# Which nanobody changes suit FliT? A position-by-position answer

The target is the flagellar protein FliT from Simiduia, possibly one domain of it, and the binder is a nanobody. Residues are numbered straight along each chain as shown.

Target sequence: MSLVPHSQLRLVRIRKALEGALAAQEWDRLRQLDVDLMAALDQASDDPNRHPETLLSELAVIVDLYKDLVLSNELHRQTGGI

Starting nanobody sequence: QVQLVESGGGLVRPGGSLRLSCAASGSSFRPFIMGWYRQAPGKQRELVARIIGSSFPNYADSVKGRFTISRDNAKNAVYLQMNSLKPEDTAVYYCNALSLLGGAEEYWGQGTQVTVSS

Co-folded model of the target and the binder:
């Protein structure tokens, strides 16, 4: 039986959407998902039913995803050129 | 065009404290991850602390319990409170931000020197 509240499951859904939007090169979508993720984190942090262990585990996955998206995909090399 | 501006570095004795500040300038820039890296002479740049969103800090093992990162979203600023400083903390400290605006951009400040010496 799952003890993870809906607020934390929302984080998982947004992470998967981030992966999909990057794969499809939907940059406006990625900008919106970045904003959505901040809001979802605030909701999860404020949720009185939050499950700390699974929340921290999901955050670790999200951090690794951001590192991989920024560094290994070199996506910002095209936007940082002068 | 985003600029990260650090402040708060300086010279301090072992056991002392410093508070670093980093403010982002520019438009409605709200990066998902902000943080601090440091680079000592002859060493690779290393993560010190990062904050995910506004509430979820992550620390290098070497600074856990001594350093505290925090973020003020209204000022678009991130802070690093450094307590119980050691000579090994001597480095240039760089503010860093990761954002998905414009295709996954990484931003760096110019750095601020922290020197811990008797």
């Amino acid at each position: 039986m799952s003890l993870v509240p809906h607020s934390q499951l929302r984080l998982v859904r947004i992470r998967k959407a981030l992966e999909g939007a990057l794969a499809a090169q939907e940059w406006d979508r990625l900008r919106q998902l970045d904003v959505d993720l901040m809001a979802a984190l605030d909701q999860a942090s404020d949720d009185p039913n939050r499950h700390p262990e699974t929340l921290l585990s999901e955050l670790a996955v999200i951090v690794d995803l951001y590192k991989d998206l920024v560094l290994s995909n070199e996506l910002h090399r095209q936007t940082g050129g002068i | 065009q985003v600029q990260l501006v650090e402040s708060g570095g300086g010279l301090v004795r072992p056991g002392g404290s410093l508070r670093l500040s980093c403010a982002a300038s520019g438009s409605s820039f709200r990066p998902f991850i902000m943080g601090w890296y440091r680079q000592a002479p002859g060493k690779q740049r290393e993560l010190v602390a990062r904050i995910i969103g506004s509430s979820f800090p992550n620390y290098a093992d070497s600074v856990k319990g001594r350093f505290t990162i925090s973020r003020d979203n209204a000022k678009n600023a991130v802070y690093l409170q450094m307590n119980s400083l050691k000579p090994e903390d001597t480095a240039v400290y760089y503010c860093n931000a990761l954002s998905l605006l414009g295709g996954a951009e990484e931003y760096w400040g110019q750095g601020t020197q922290v020197t811990v010496s008797s």

Everything said here about structure or binding came out of a computer model; nothing was measured at the bench.

## One position in each loop: E106, I52 and F32

The first candidate carried E106V, a change near the end of the nanobody's CDR3. In the starting design, the incumbent at this point, E106 lay against the target's V70, with the carbon part of its side chain presumably making the contact. Valine swapped a charged side chain for a smaller, nonpolar one.

This was a poorer predicted binder, so the starting design remained the incumbent. The model could not place V106 with confidence, so there were no new contacts to compare. A nonpolar residue beside a valine sounds reasonable on paper, and the contacts don't explain why it fell short.

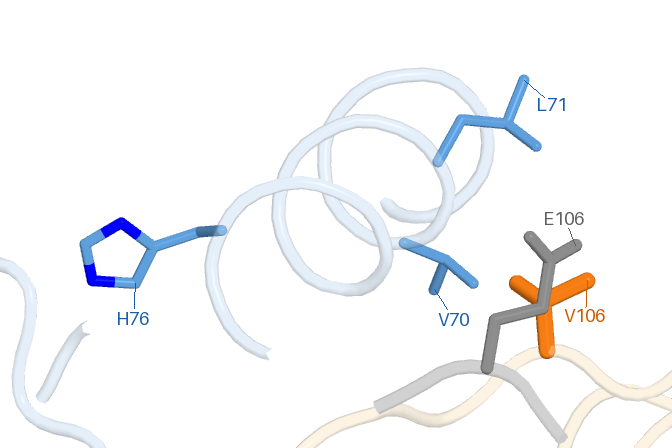
Close-up of E106V near the target's V70, L71 and H76, with the old side chain in gray, the new one in orange and the target's residues in blue. Only one of the repeated predictions is pictured each time, with dashes for its possible hydrogen bonds; the text counts only contacts that most of the models share.

Next came I52P, in the middle of CDR2. The incumbent's I52 was a nonpolar side chain resting on L59 and V63 of the target, both nonpolar as well.

The proline candidate was also a poorer predicted binder, and the incumbent stayed in place. P52 had no reliable modelled position. Proline is smaller than isoleucine and restricts the backbone, so a likely reason is that the loop could no longer present a good nonpolar surface here.

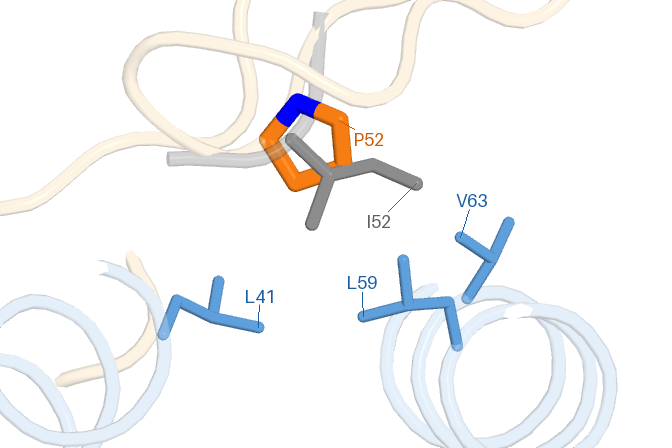
Close-up of I52P, with the variant laid onto the earlier design's pose, near the target's L41, L59 and V63.

The third candidate had F32Y, in CDR1. F32 was one of the most heavily engaged residues in the incumbent, its ring set among L37, M38, L41, I62 and Y66 of the target. Tyrosine kept the ring and added a hydroxyl group.

It turned out to be a poorer predicted binder, and the incumbent was kept. The model gave no dependable placement for Y32. Since the surroundings were mostly nonpolar, the added polar group may have been unwelcome there.

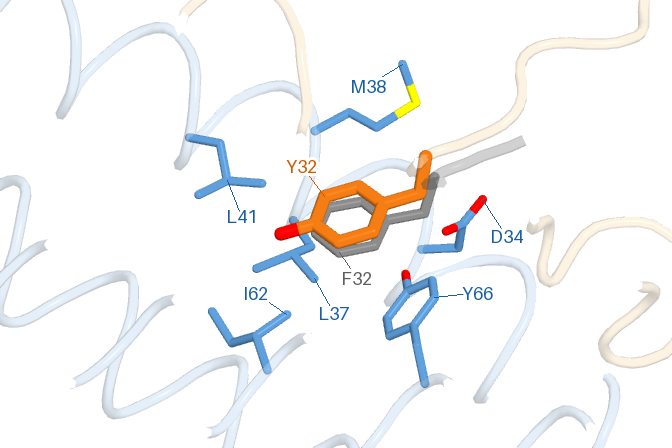
Close-up of F32Y near the target's D34, L37, M38, L41, I62 and Y66.

## Around the edges: G103, F56 and L98

G103A changed a CDR3 glycine that only grazed the target's W27. The change added a single methyl group, about the smallest step available from glycine.

Even so, this candidate was predicted to be a poorer binder than the incumbent, which carried on unchanged. Where A103 would sit was left uncertain. Glycine allows backbone shapes that other residues find difficult, so lost flexibility is a plausible cause, though the contacts alone can't confirm it.

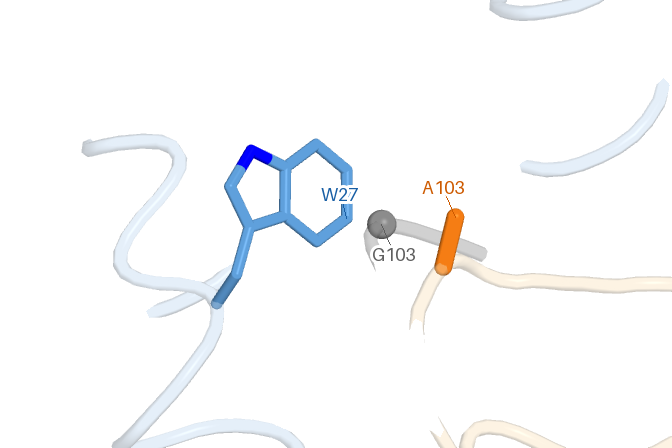
Close-up of G103A near the target's W27.

F56L came next, back in CDR2. The incumbent's F56 covered a patch of the target made up of L41, S45, L55 and L59. Leucine is nonpolar too, but it is smaller and has no aromatic ring.

The model put this candidate down as a poorer predicted binder, leaving the incumbent where it was. L56 was not confidently positioned. The likely reason is size: leucine offers less surface than phenylalanine to cover a broad, mainly nonpolar patch.

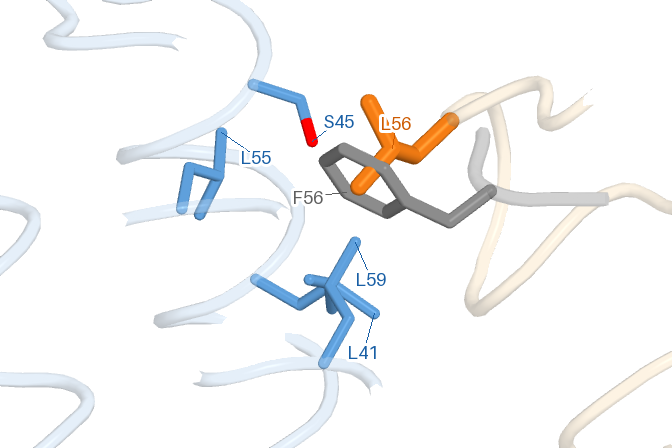
Close-up of F56L near the target's L41, S45, L55 and L59.

The candidate after that carried L98Q, at the start of the CDR3 stretch facing the target. L98 made only light contact with the target's V70 in the incumbent. Glutamine is similar in length but polar.

This too was a poorer predicted binder, and the incumbent did not change. Q98 was given no trustworthy position. A polar side chain next to a valine gains little from it and gives up some of its contact with water, which may be what counted against the change.

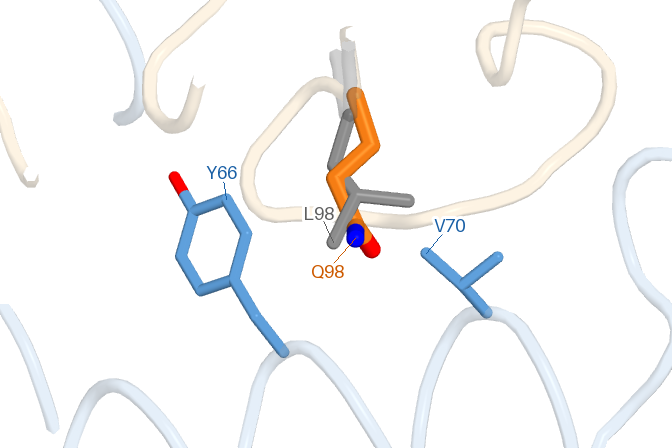
Close-up of L98Q, with the variant laid onto the earlier design's pose, near the target's Y66 and V70.

## CDR1 and the CDR3 leucines: R30, L100, F32 and L101

R30N replaced a long, positively charged CDR1 side chain with a short, neutral, polar one. In the incumbent, R30 was only lightly in touch with D34 and M38 of the target.

The asparagine candidate was a far better predicted binder, and it became the new incumbent. N30 itself kept the same light contacts with D34 and M38. The differences appeared elsewhere: the backbone of the nanobody's L100 gained a hydrogen bond to D34, while S54 lost its hydrogen bond to D42. Arginine next to an aspartate would normally look favorable, so charge doesn't account for the gain. The shorter side chain may simply have let the neighboring loops settle better, but that is a guess.

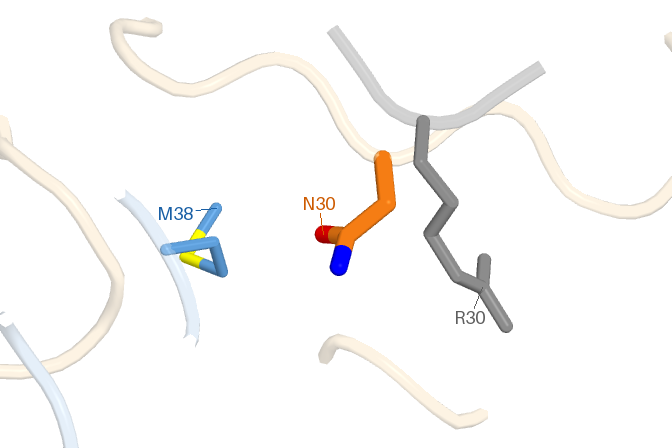
Close-up of R30N near the target's M38.

L100I was then tried on that new incumbent. L100, in CDR3, lay against L30, D34, Y66 and L69 of the target, and its backbone held the hydrogen bond to D34. Isoleucine has the same atoms as leucine, with the branch moved closer to the backbone.

It was a far poorer predicted binder, so the R30N design stayed the incumbent. I100 still touched the same four target residues, but the backbone hydrogen bond to D34 was gone. That loss is the clearest visible difference, and the altered side-chain shape may have caused it.

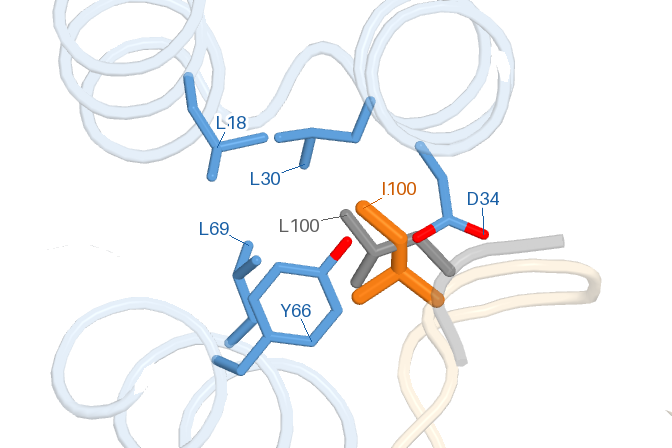
Close-up of L100I near the target's L18, L30, D34, Y66 and L69.

With F32D, attention returned to the CDR1 phenylalanine. The incumbent's F32 was still surrounded by L37, M38, L41, I62 and Y66 of the target, and aspartate put a short, negatively charged side chain in its place.

The result was a far poorer predicted binder, and the incumbent was retained. D32 could not be placed with any assurance. A charge buried among nonpolar neighbors is costly, which probably explains much of the drop; the target's own negative D34, also in the area, would hardly have helped.

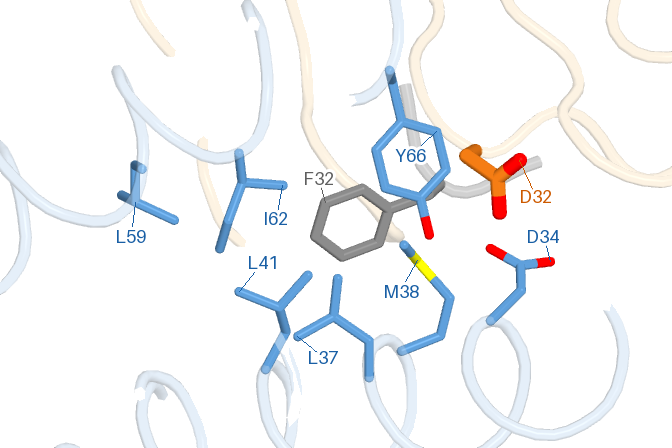
Close-up of F32D near the target's D34, L37, M38, L41, L59, I62 and Y66.

L101I made the leucine-to-isoleucine swap one position further along CDR3. L101 lay on R31 and D34 of the target, and its backbone made a hydrogen bond to R31.

Once more the candidate was a far poorer predicted binder, and the incumbent held. The model was unsure of I101's location, so it is unclear which contacts survived. Leucine and isoleucine are equally greasy and equal in size, so side-chain shape is the likelier issue.

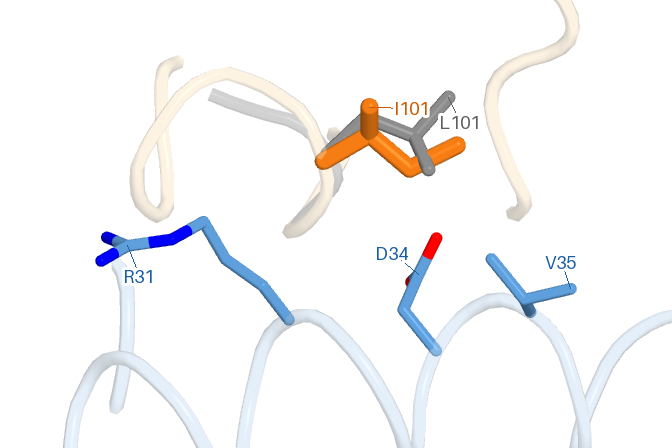
Close-up of L101I near the target's R31, D34 and V35.

## Position 30, S99 and G53

N30Y put a large aromatic residue at the CDR1 position that had just become asparagine. N30 in the incumbent had light contact with D34 and M38 of the target, so tyrosine was a test of whether more surface would help.

By the model's reckoning this was a far poorer predicted binder, and the asparagine stayed. Y30 had no settled position. Set beside the earlier arginine, it suggests that a bulky side chain doesn't suit this spot, although only three residue types were compared.

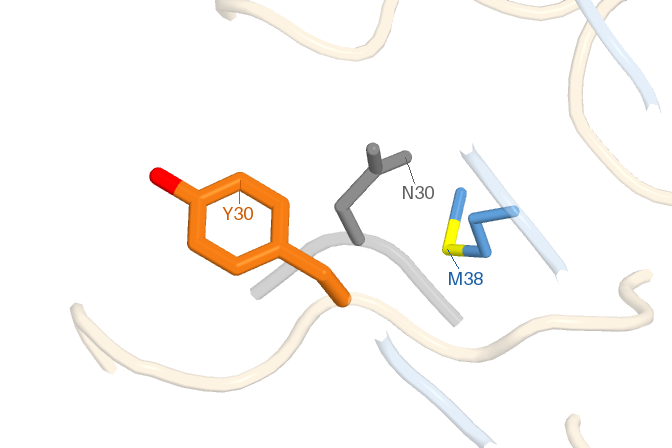
Close-up of N30Y near the target's M38.

S99G then removed the side chain of a CDR3 serine sitting between L98 and L100. In the incumbent, S99 came only slightly into contact with D34 and Y66 of the target.

The glycine candidate was a far poorer predicted binder, and the incumbent was unchanged. G99's position was left in doubt. Glycine makes a loop more flexible, so CDR3 may have lost some of the order that held its neighbors against the target.

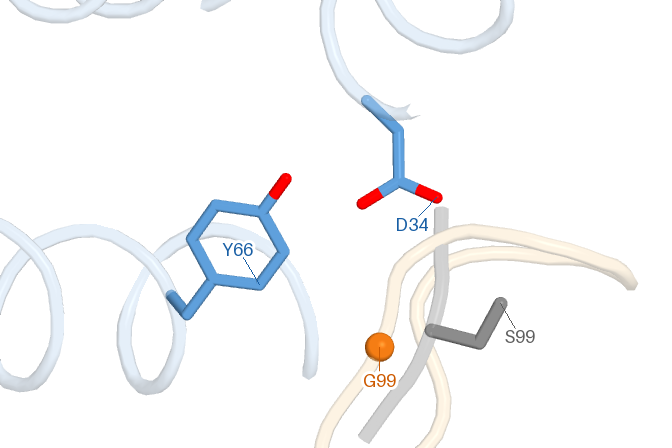
Close-up of S99G near the target's D34 and Y66.

S99R went the other way at the same position, replacing the small serine with a long, positively charged arginine. The starting contacts were the same light ones with D34 and Y66, and a positive charge near D34 might seem attractive.

This candidate was likewise a far poorer predicted binder than the incumbent, which was kept. R99 was not convincingly placed. Arginine is much larger than serine, and crowding is a reasonable suspicion; it seems that any attraction to D34 didn't make up for it.

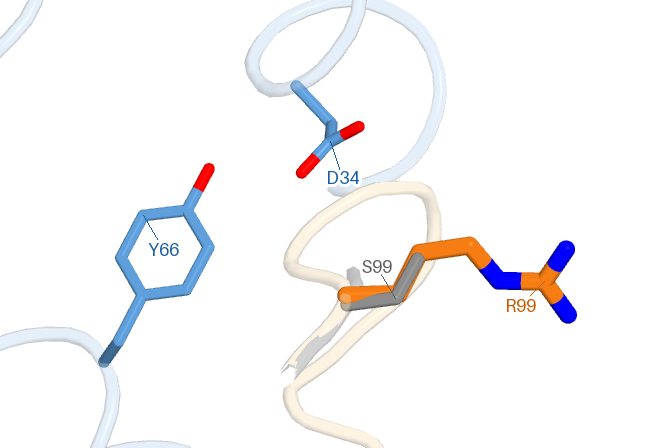
Close-up of S99R, with the variant laid onto the earlier design's pose, near the target's D34 and Y66.

G53V moved to CDR2, where the incumbent's G53 passed close to M38 and L41 of the target without much contact. Valine would add a nonpolar side chain facing two nonpolar residues.

It was a far poorer predicted binder, and the incumbent carried on. V53 had no firm modelled position. As the polarity was a fair match, the more likely trouble is valine's bulk, or its stiffer backbone, at a site held by glycine.

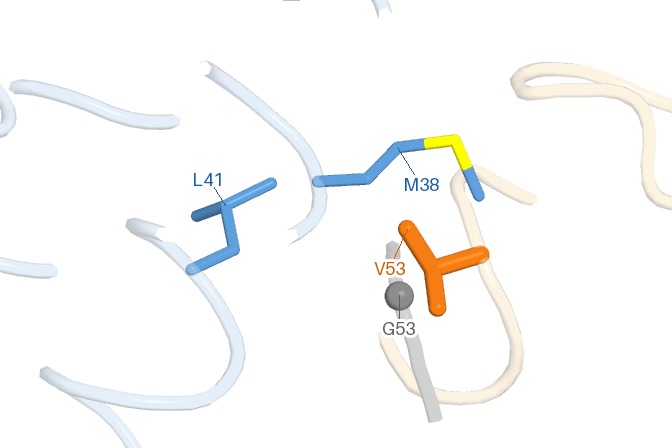
Close-up of G53V near the target's M38 and L41.

## The central contacts: L100, F32 and E105

L100F enlarged the CDR3 leucine into an aromatic residue. The incumbent's L100 touched L30, D34, Y66 and L69 of the target, with its backbone hydrogen-bonded to D34.

The phenylalanine candidate was a far poorer predicted binder, so leucine remained. F100 was not placed reliably, and the fate of the backbone bond can't be judged. Phenylalanine is nonpolar too, so size or shape is the probable problem. Together with the isoleucine result, this points to a site that is particular about more than greasiness.

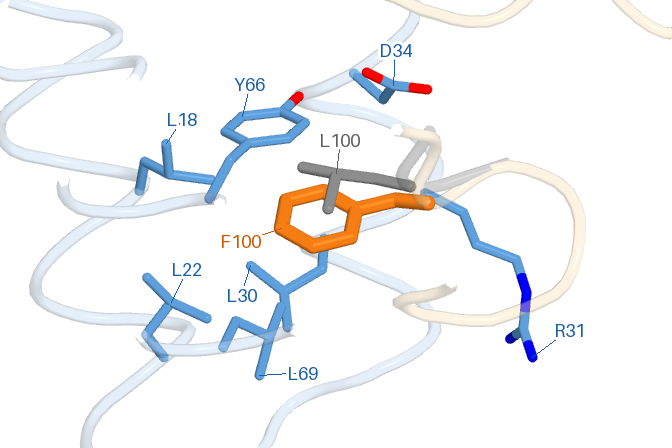
Close-up of L100F near the target's L18, L22, L30, R31, D34, Y66 and L69.

F32V returned to CDR1, this time trading the phenylalanine for a smaller nonpolar side chain. As before, the incumbent's F32 was in contact with L37, M38, L41, I62 and Y66 of the target.

This was a far better predicted binder, and it became the incumbent, now carrying both R30N and F32V. V32 itself kept contact with only L37 and Y66. In CDR2, however, I52 gained contact with the target's L41, and F56 gained contact with A44. The smaller side chain may have let CDR2 sit more closely on the target, trading contact at one residue for contact at others.

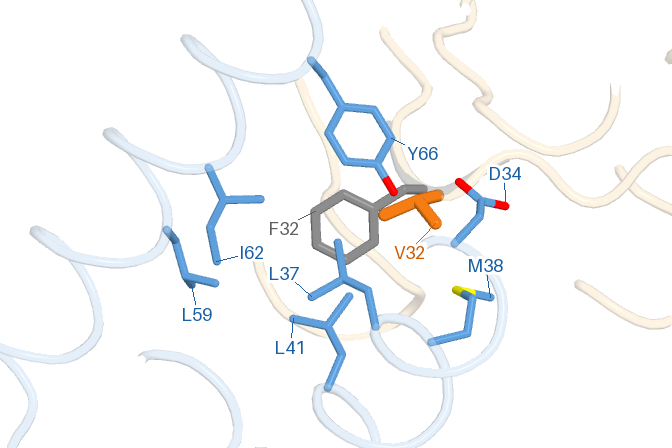
Close-up of F32V near the target's D34, L37, M38, L41, L59, I62 and Y66.

E105F changed a residue near the end of CDR3. In the incumbent, E105 formed a salt bridge with R77 of the target. Phenylalanine gave that up in exchange for a large nonpolar ring.

The candidate was a better predicted binder, a plain gain though not as large as the one before, and it took over as the incumbent. F105 now rested on W27, L69, V70 and N73 of the target. N30 also picked up contact with M38, and L101 with V35. On the debit side, A104 lost its contacts with L69 and V70, and E106 ended up near E74, which has the same charge. The likely reason is that broad nonpolar contact was worth more here than a single salt bridge.

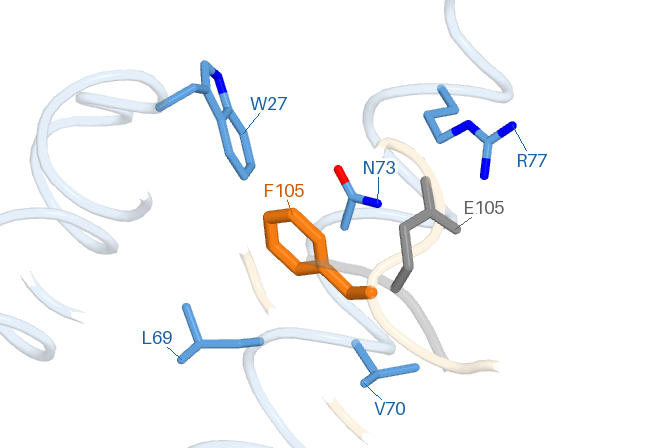
Close-up of E105F near the target's W27, L69, V70, N73 and R77.

## The CDR2 rim: S55 and P57

S55T added one methyl group to a CDR2 serine that made a hydrogen bond to S45 of the target. Threonine kept the hydroxyl, so the polar contact had a chance of surviving.

The candidate was about as good a predicted binder as the incumbent, which therefore stayed. T55 kept the hydrogen bond to S45 and also rested against that residue. The extra contact was small, which fits the lack of a clear difference.

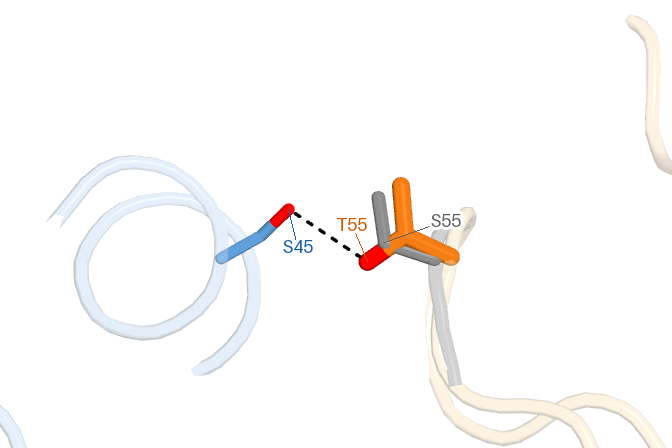
Close-up of S55T near the target's S45.

P57A changed the proline just after F56 in CDR2. P57 had no lasting contact with the target in the incumbent, so any effect would have had to come through the shape of the loop.

Here too, the predicted binding was level with the incumbent's, and proline was kept. A57 also had no lasting contact with the target. A residue that doesn't meet the target has little direct influence on it, and the loop apparently tolerated the swap.

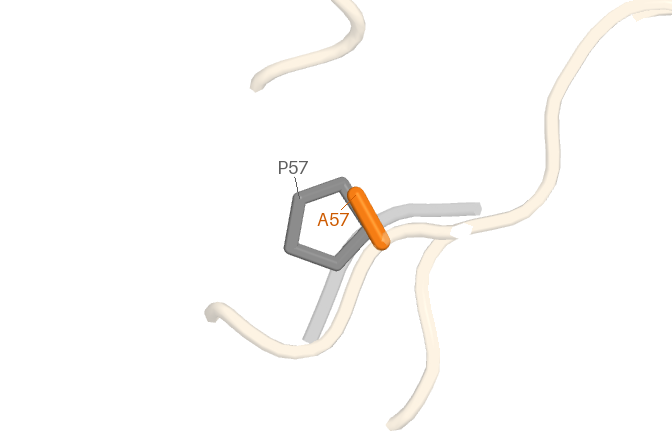
Close-up of P57A, where no target residue is close enough to be drawn.

The best design overall was therefore the incumbent set by E105F, with R30N, F32V and E105F together. It was a far better predicted binder than the starting nanobody, and its modelled interface was confident.

Final nanobody sequence: QVQLVESGGGLVRPGGSLRLSCAASGSSFNPVIMGWYRQAPGKQRELVARIIGSSFPNYADSVKGRFTISRDNAKNAVYLQMNSLKPEDTAVYYCNALSLLGGAFEYWGQGTQVTVSS

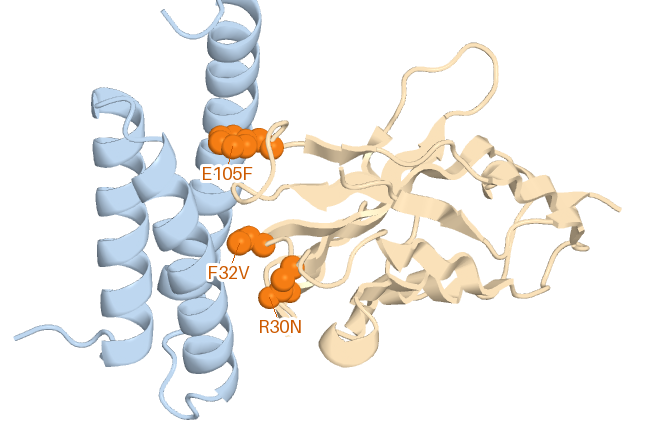
The whole final complex, with the target in pale blue, the binder in pale orange and the side chains that differ from the start shown as orange spheres.

## What this target wants from a binder

The predictions favor a nanobody that lays nonpolar side chains along FliT's helices and keeps its loops compact. In CDR1, position 32 favors a modest nonpolar residue: valine did better than phenylalanine, while tyrosine and aspartate did worse. Position 30 favors short, polar asparagine over arginine or tyrosine.

In CDR2, I52 and F56 cover a nonpolar patch around the target's L41, L55 and L59. The predictions favor keeping both, since proline and leucine, respectively, did worse. G53 is best left as glycine on the evidence of one swap, while S55 and P57 tolerated small changes.

In CDR3, L100 and L101 appear to need leucine itself, because even isoleucine was predicted to do far worse. S99 favors staying a serine, with both a smaller and a larger residue falling short. At position 105, a large aromatic residue reaching W27, L69 and V70 was favored over a salt bridge to R77. L98 favors staying nonpolar, and G103 favors staying glycine. E106 is less clear: valine did worse in the starting design, but the contacts gave no reason, and the position wasn't retested after its surroundings changed.

The things to avoid are polar or charged groups among the target's nonpolar residues, added bulk at the small loop positions, and the assumption that more contact at one residue means better predicted binding overall. F32V is the best reminder of that last point: it touched less of the target itself, yet the design as a whole was predicted to bind far better.